Design review of a minibinder against a PEP-CTERM sorting domain-containing protein

The binder covered a surface formed mostly by strands, rich in aromatic side chains and with arginines at its margins, on a PEP-CTERM sorting domain-containing protein from Verrucomicrobiota.

Target sequence: MRTKTLLLAAAFSAVGAATAMAQVYSVNAVGYVNTALKEGFNLIANPLDAGANNTVANLLAGVPDGTVVYTFAPGTGYTVNTFDLGEWTNPNATLVPGQGFFVRTPSAVTVTFVGEVKQGNLSTPLATGFNLVASQVPQAGKISTDLGLSVADGDLVYKFNADTQGYQIFTFDIGEWDPSEPTLAVGEGCWVRKGAAGAWNRTFSVNP

Starting binder, 73 residues: QEEEEKEVEMEVPPEKEMSVMMKVLELMKEDDDEDDKVKVRFYMKGGKTVVSLKGNAKKVEKMAKELEKVIKQ

Predicted starting complex, target first:
């Protein structure tokens, strides 16, 4: 007797094995990243997922009074969060993987991000115009070739160099980068200017 | 027309820092590859944010006027 019930029972057995493989992807990679902040502006990202601890107060513990965090959302603009007298304006504001943000600090300090490596089918929406973003995974490399950013002619990437305290622009046009394809370090954020809305999609696994 | 070099520094009030940083993105996009590009830097000077423009004098003066509008609005 070939019934859908028997096929479902066999599928549950096969699904059990596939479920175990899926759980391995979602659970098993924890890391830490030290990010050195220079006096002045730093364009960085949280490269690891700390879940409920992805708050400004937890992620940026140890920054001096006078430190400012700037975040940006297309359509609404930027938001300011200041650390003064040992307190953040909004200590529970979140900074999640894929989000770029600025930290303006009055002195050099190193911050440590701890959390899980994001895995699976990852997506960061990109609006038309400027987006303040980063890779969701703690991998350094060429922004398109290695990190999976899709680009079209007329798209721009801006990096901010904390040593020179200035921007560098990278233009994608006629199928080519000028001056070159930008690279991102682990925990480095950037501006991406899109000519048309899209997404930064990435399939990633620590255990391929 | 590469006549002279100029450097201009402007203090940026705290409430205008990100507005200036974003305006610089637009100005750099418009400053394409025709002439030497203006170098734009931000740094701390006596606890204040300063924007520095260095390059062709006419381009620096034009950018400085645009940034002054943002600073002084």
């Amino acid at each position: 007797m070939r019934t859908k019930t028997l096929l479902l029972a066999a599928a549950f057995s096969a699904v059990g094995a596939a479920t175990a493989m899926a759980q391995v992807y979602s659970v098993n990679a924890v890391g830490y990243v030290n990010t050195a902040l220079k006096e002045g502006f730093n364009l960085i990202a949280n490269p690891l997922d700390a879940g409920a601890n992805n708050t400004v107060a937890n992620l940026l513990a140890g920054v001096p009074d006078g430190t400012v965090v700037y975040t940006f959302a297309p359509g609404t603009g930027y938001t300011v969060n200041t650390f003064d007298l040992g307190e953040w304006t909004n200590p529970n504001a979140t900074l999640v993987p894929g989000q770029g943000f600025f930290v303006r600090t009055p002195s050099a300090v190193t911050v440590t991000f701890v959390g899980e490596v994001k895995q699976g089918n990852l997506s960061t929406p990109l609006a038309t115009g400027f987006n303040l973003v980063a890779s969701q995974v703690p991998q350094a490399g060429k922004i398109s070739t290695d990190l999976g950013l899709s680009v079209a002619d007329g798209d721009l990437v801006y990096k901010f160099n904390a040593d020179t305290q200035g921007y560098q622009i990278f233009t994608f046009d006629i199928g080519e980068w000028d001056p070159s394809e930008p690279t991102l370090a682990v925990g480095e954020g950037c501006w991406v200017r899109k000519g048309a809305a899209g997404a930064w999609n990435r399939t990633f696994s620590v255990n391929p | 027309q590469e006549e002279e070099e100029k450097e201009v520094e402007m203090e940026v009030p705290p409430e205008k820092e990100m507005s200036v940083m974003m305006k610089v993105l637009e100005l750099m996009k418009e400053d394409d590859d025709e002439d030497d590009k203006v170098k734009v830097r931000f740094y701390m000077k006596g606890g204040k944010t300063v924007v520095s423009l260095k390059g062709n004098a006419k381009k620096v003066e034009k950018m400085a006027k645009e940034l002054e509008k943002v600073i002084k609005q």

The binder met this surface with its first helix and its second and third strands. Every structure and effect reported here was computed by a predictive model, and none was measured. Each candidate was built on, and compared with, the parent sequence, the best design up to that point.

Candidate 1. With E15->M, L25->M and F42->T included, the binder was predicted to underperform the parent sequence by far. No reliable pose emerged. Helix residue L25 had packed against target F130, Y158, Y167 and W191, and strand residue F42 against target F160 and Y167, while loop residue E15 was peripheral. Disturbing two hydrophobic contacts together may have been the cost.

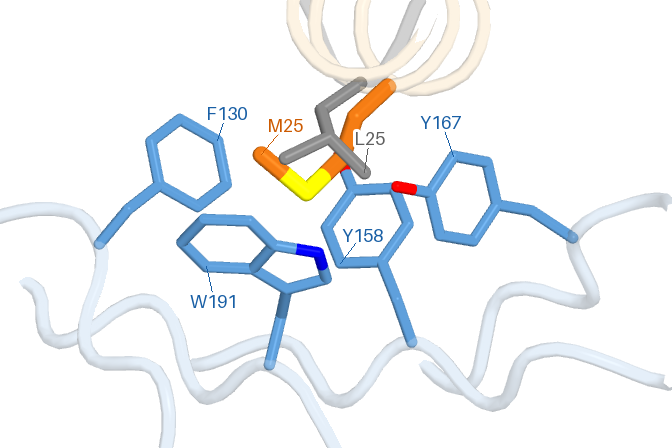
L25->M beside target F130, Y158, Y167 and W191, with the old side chain gray, the new one orange and the target blue. Dashes in these pictures mark polar contacts in a single prediction; only those that persist from model to model count as bonds in the text.

Candidate 2. The L25->A, E26->W, Y43->H form performed far worse in prediction than the parent sequence. Its placement was uncertain. Binder E26 and Y43 had only grazed target F130 and Q165, respectively, so the likeliest cause was alanine leaving the aromatic pocket around position 25 underfilled.

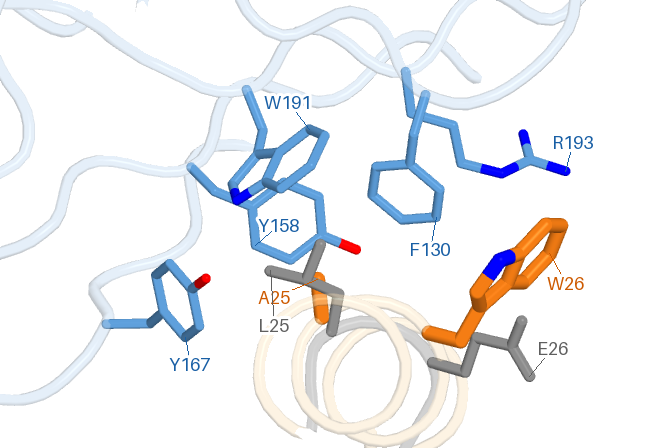
L25->A and E26->W near target F130, Y158, Y167, W191 and R193.

Candidate 3. The binder bearing M18->P and L25->R was expected to engage the target far less tightly than the parent sequence. It had no dependable pose. Binder M18 had rested against target Y70, Y78, F102 and W191. Proline could have distorted the helix, and arginine brought charge to a hydrophobic pocket.

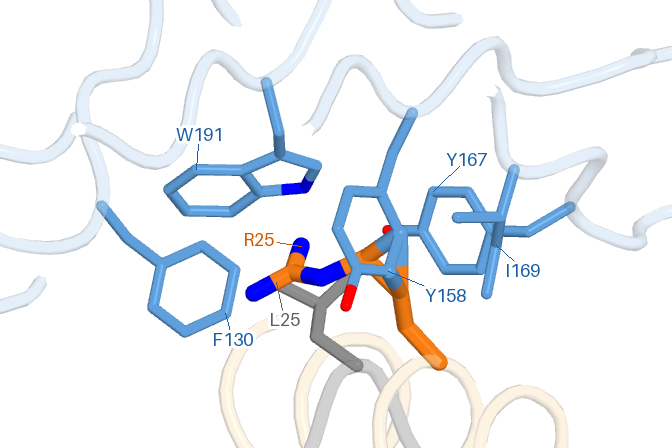
L25->R among target F130, Y158, Y167, I169 and W191.

Candidate 4. Given E17->S and T49->A, the binder was predicted to fall behind the parent sequence. Serine on the helix still touched target F41 and Y70, but lost the glutamate's hydrogen bond to Y70 and salt bridge to R104. Alanine on the third strand gave up another hydrogen bond to target R104, suggesting that this arginine needed polar partners.

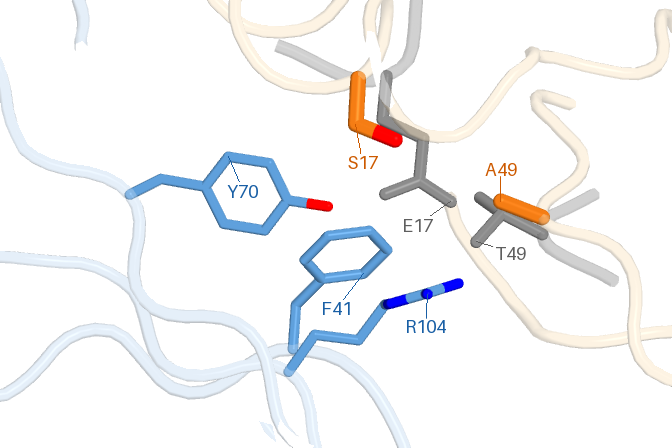
E17->S and T49->A near target F41, Y70 and R104.

Candidate 5. The K29->I, R41->E form fared worse in the model than the parent sequence. Binder K29 had packed against target L156 and R193, despite sharing the arginine's charge, and binder R41 had skimmed target T164, Q165 and G166. Removing the like charge did not rescue this pair, and without a trustworthy pose the cause stayed unclear.

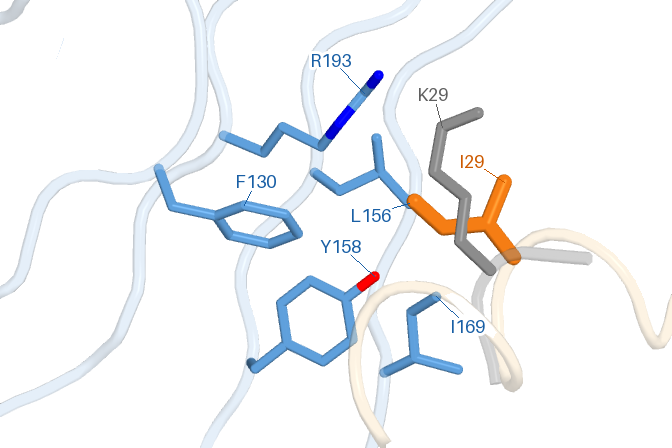
K29->I near target F130, L156, Y158, I169 and R193.

Candidate 6. The binder carrying R41->M and F42->W had weaker predicted binding than the parent sequence. It could not be placed reliably. Both positions lay on the second strand, where the backbone of F42 had hydrogen-bonded to that of target Q165. The effects of the lost charge and the larger ring could not be separated.

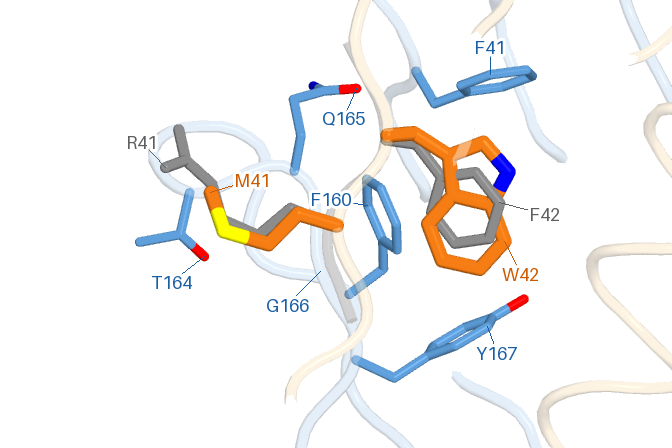
F42->W and R41->M beside target F41, F160 and T164 through Y167.

Candidate 7. With S19->A, M21->K and F42->R, the binder was expected to trail the parent sequence badly. Its pose was unresolved. Binder S19 had hydrogen-bonded to target Y78, and M21 had nestled against target F41, F102, F160 and Y167. Placing two positive charges against these rings was probably costly.

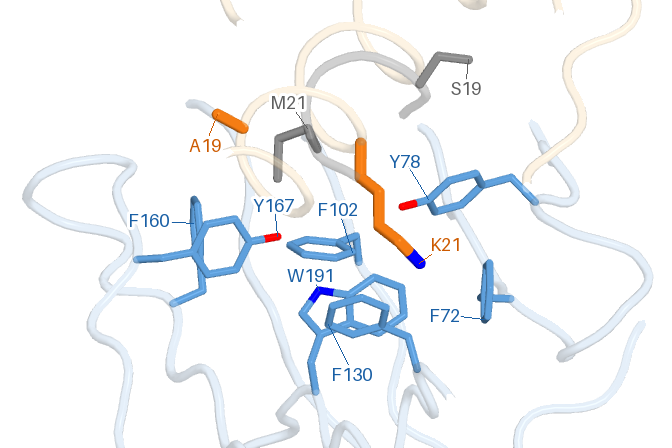
M21->K and S19->A near target Y78, F102, F160 and Y167.

Candidate 8. The L25->F, F42->I form performed far worse in prediction than the parent sequence. No convincing pose was found. Both substitutions stayed hydrophobic, so shape probably mattered: a ring may have crowded the pocket at target Y158 and W191, or isoleucine may have covered target F160 poorly.

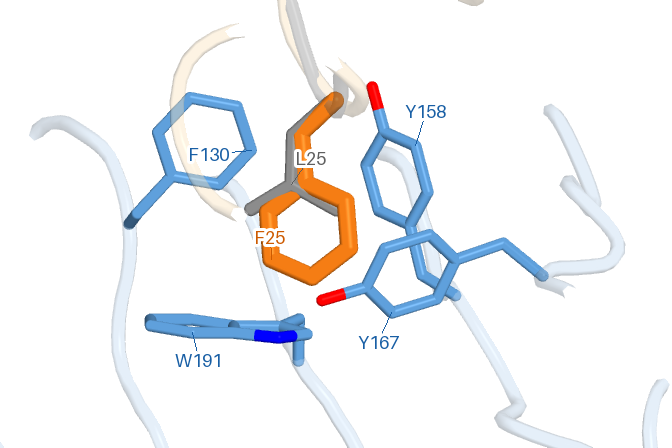
L25->F laid onto the parent sequence's pose, among target F130, Y158, Y167 and W191.

Candidate 9. The binder bearing M28->L and T49->D was modelled to hold the target less tightly than the parent sequence. Leucine kept the helix's packing on target Y167 and I169, and aspartate replaced the hydrogen bond to target R104 with a salt bridge. Binder M44 lost contact with target G40, but these small shifts did not clearly explain the decline.

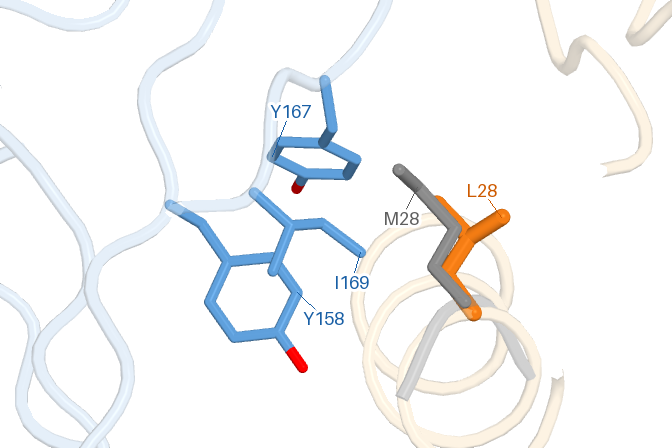
M28->L beside target Y158, Y167 and I169.

Candidate 10. With E17->D and V50->Y included, the binder was predicted to outbind the parent sequence. Aspartate kept the hydrogen bond to target Y70 and the salt bridge to R104, and packed on F41 and Y70. Binder M44 lost contact with target E39. The shorter acid may have fitted more snugly, although Y50, with no steady target contact, could have helped indirectly. Both substitutions were carried forward.

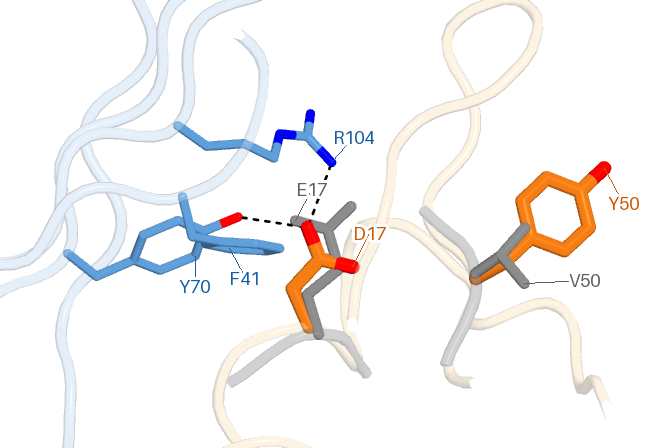
E17->D and V50->Y, shown with target F41, Y70 and R104.

Candidate 11. The R41->M, M44->I form did far worse in the model than the new parent sequence. It lacked a credible pose. Binder R41 had lain against target T164 and Q165, and M44 against target G40, R104 and P106. A branched side chain may have fitted poorly there, though R41->M had now appeared in two declines.

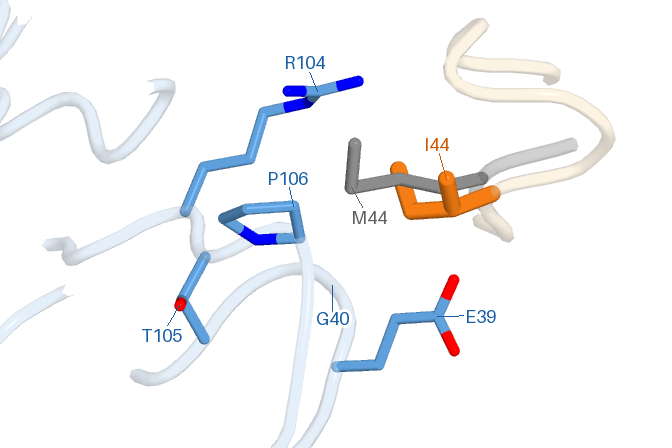
M44->I near target E39, G40, R104, T105 and P106.

Candidate 12. The binder bearing E15->G, S19->K and F42->W was predicted to engage the target more tightly than the parent sequence. Tryptophan kept the backbone hydrogen bond to target Q165 and extended the packing from target F41 and Q165 to F160, G166 and Y167. Positions 15 and 19 lost hydrogen bonds to target Y78, but K19 packed against it, and binder M18 gained contact with target W191. The broader ring plausibly helped, which would implicate R41->M in candidate 6, but no substitution was isolated. All three were carried forward.

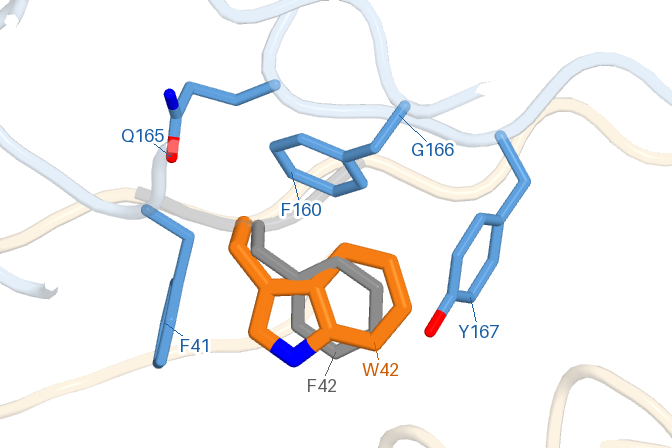
F42->W against target F41, F160, Q165, G166 and Y167.

Candidate 13. Given M18->G and V40->M, the binder was expected to fall far short of the updated parent sequence. Glycine lost target F102 and W191 and only brushed Y70 and Y78, while binder position 40 remained marginal. Binder K19, M21 and T49 also lost packing, suggesting that M18 helped seat the wider interface.

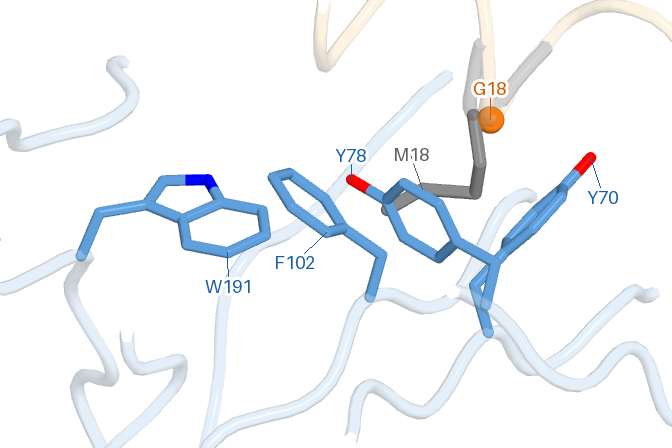
M18->G facing target Y70, Y78, F102 and W191.

Candidate 14. The L25->I, K37->L form performed far worse in prediction than the parent sequence. Isoleucine retained all the leucine's partners, and binder loop position 37 lost only a glancing contact with target I169. The contacts did not explain so large a drop, though isoleucine's branching may have suited the helix or pocket less well.

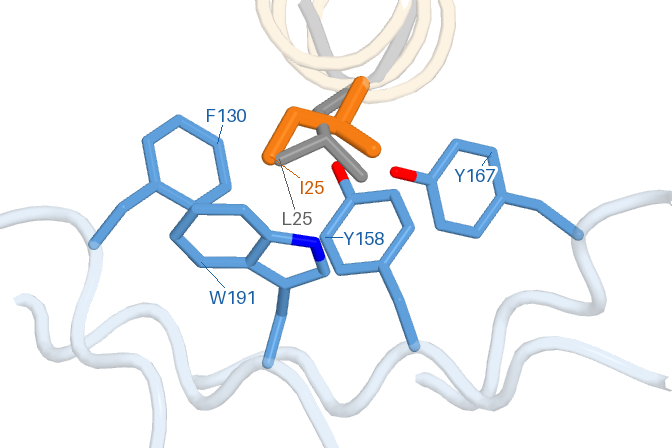
L25->I among target F130, Y158, Y167 and W191.

Candidate 15. The binder carrying M18->W, M22->V and W42->S had far weaker predicted binding than the parent sequence. Its position was uncertain. Binder M22 had packed on target F72 and W191, which valine might not reach. Tryptophan may have overfilled the site at position 18, and serine removed the broad ring at 42.

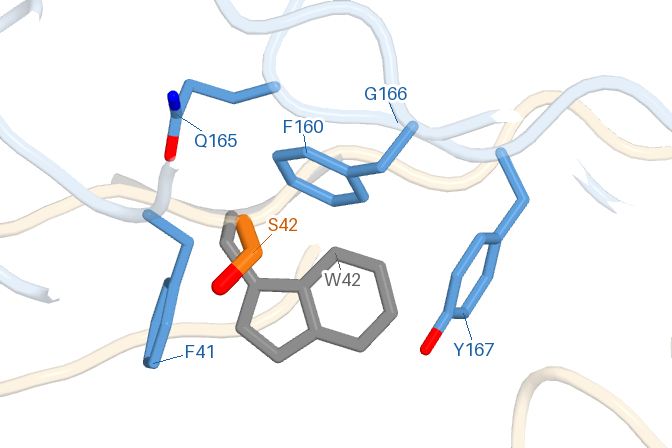
W42->S laid onto the parent sequence's pose, near target F41, F160, Q165, G166 and Y167.

Candidate 16. With D17->E and M18->F, the binder was predicted to lag far behind the parent sequence. Phenylalanine kept the methionine's aromatic partners, but glutamate lost the bonds to target Y70 and R104, and binder T49 lost contact with target F41. New packing by binder M21 and M22 did not compensate. Since glutamate had made those bonds in the starting design, the rigid ring may have displaced it.

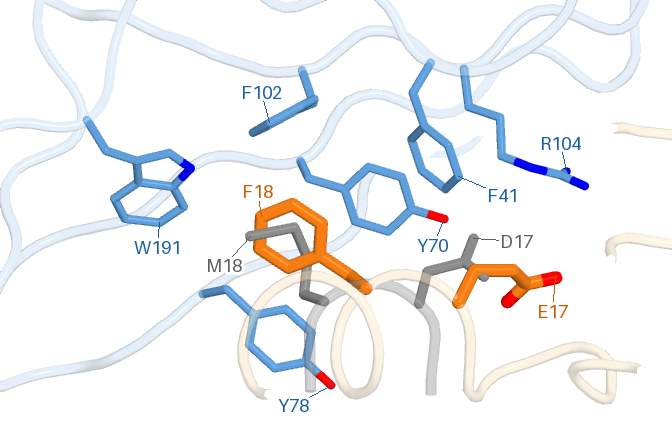
M18->F and D17->E near target F41, Y70, Y78, F102, R104 and W191.

Candidate 17. The M21->A, E34->R form fared far worse in the model than the parent sequence. No reliable pose was obtained. Arginine would have removed the like-charge pairing of binder loop residue E34 with target D178, but any benefit was probably outweighed by losing the packing of M21 on target F41, F102 and F160.

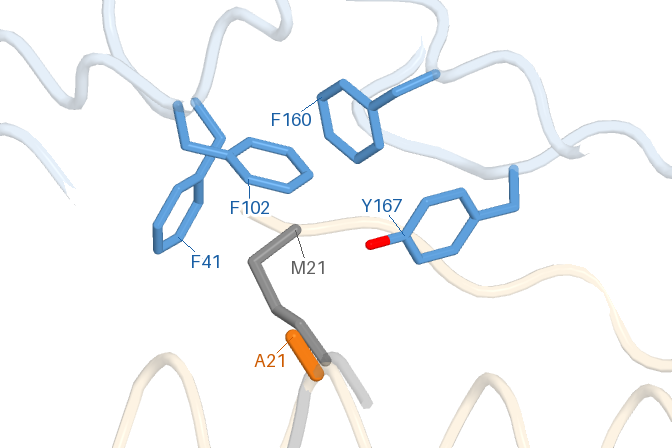
M21->A facing target F41, F102, F160 and Y167.

Candidate 18. The binder bearing L25->G, K29->A and K48->D was expected to engage the target far less tightly than the parent sequence. Glycine kept only the backbone hydrogen bond to target Y158, alanine lost the packing on target L156 and R193, and binder position 48 still just grazed target R104. Added contacts from binder M21 and M22 apparently could not offset the emptied pocket.

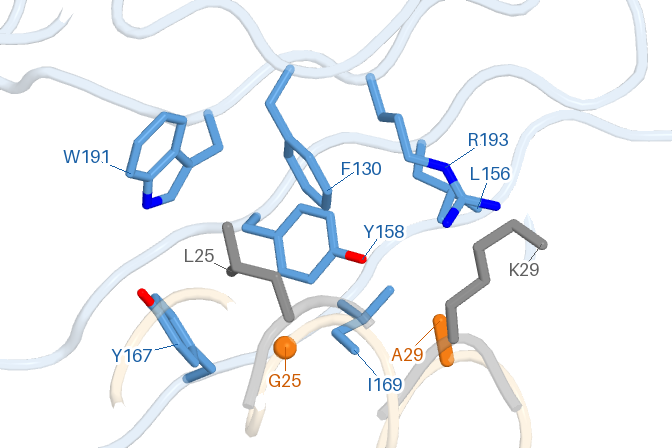
L25->G and K29->A near target F130, L156, Y158, Y167, W191 and R193.

Candidate 12 was the best design overall, carrying E15->G, E17->D, S19->K, F42->W and V50->Y. It was predicted to bind far better than the starting design, with a confidently modelled interface.

Final sequence: QEEEEKEVEMEVPPGKDMKVMMKVLELMKEDDDEDDKVKVRWYMKGGKTYVSLKGNAKKVEKMAKELEKVIKQ

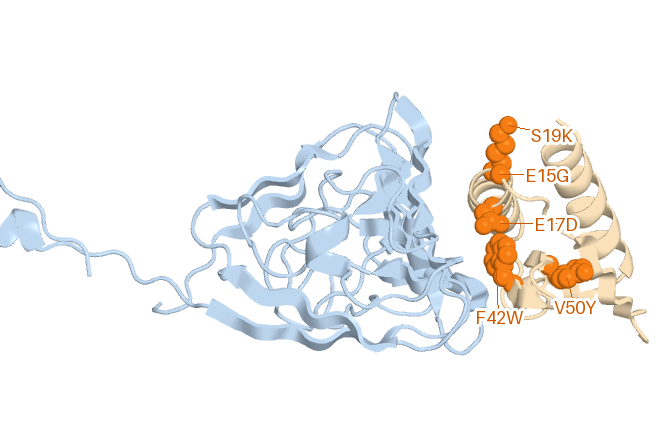
The final complex, with the target pale blue, the binder pale orange and the side chains that differ from the start as orange spheres.

The predictions favored a hydrophobic helix face fitted closely to the target's aromatic rings: flexible methionines at binder positions 18, 21 and 22, and leucine at 25. Every candidate that altered one of these fell far behind, although each carried other substitutions too. Binder V24, M28 and K29 extended this face over target Y167, I169 and L156.

Beside the helix, the predictions favored a large aromatic at binder position 42, tryptophan in the best design, with its backbone bonded to target Q165. They also favored an acid at 17, preferably aspartate, for target Y70 and R104, with binder M44 and T49 supporting that arginine. They argued against shrinking or charging the hydrophobic anchors, putting rings at 18 or 25, and replacing binder R41. Relieving like charges at the rim never paid off in the combinations tried.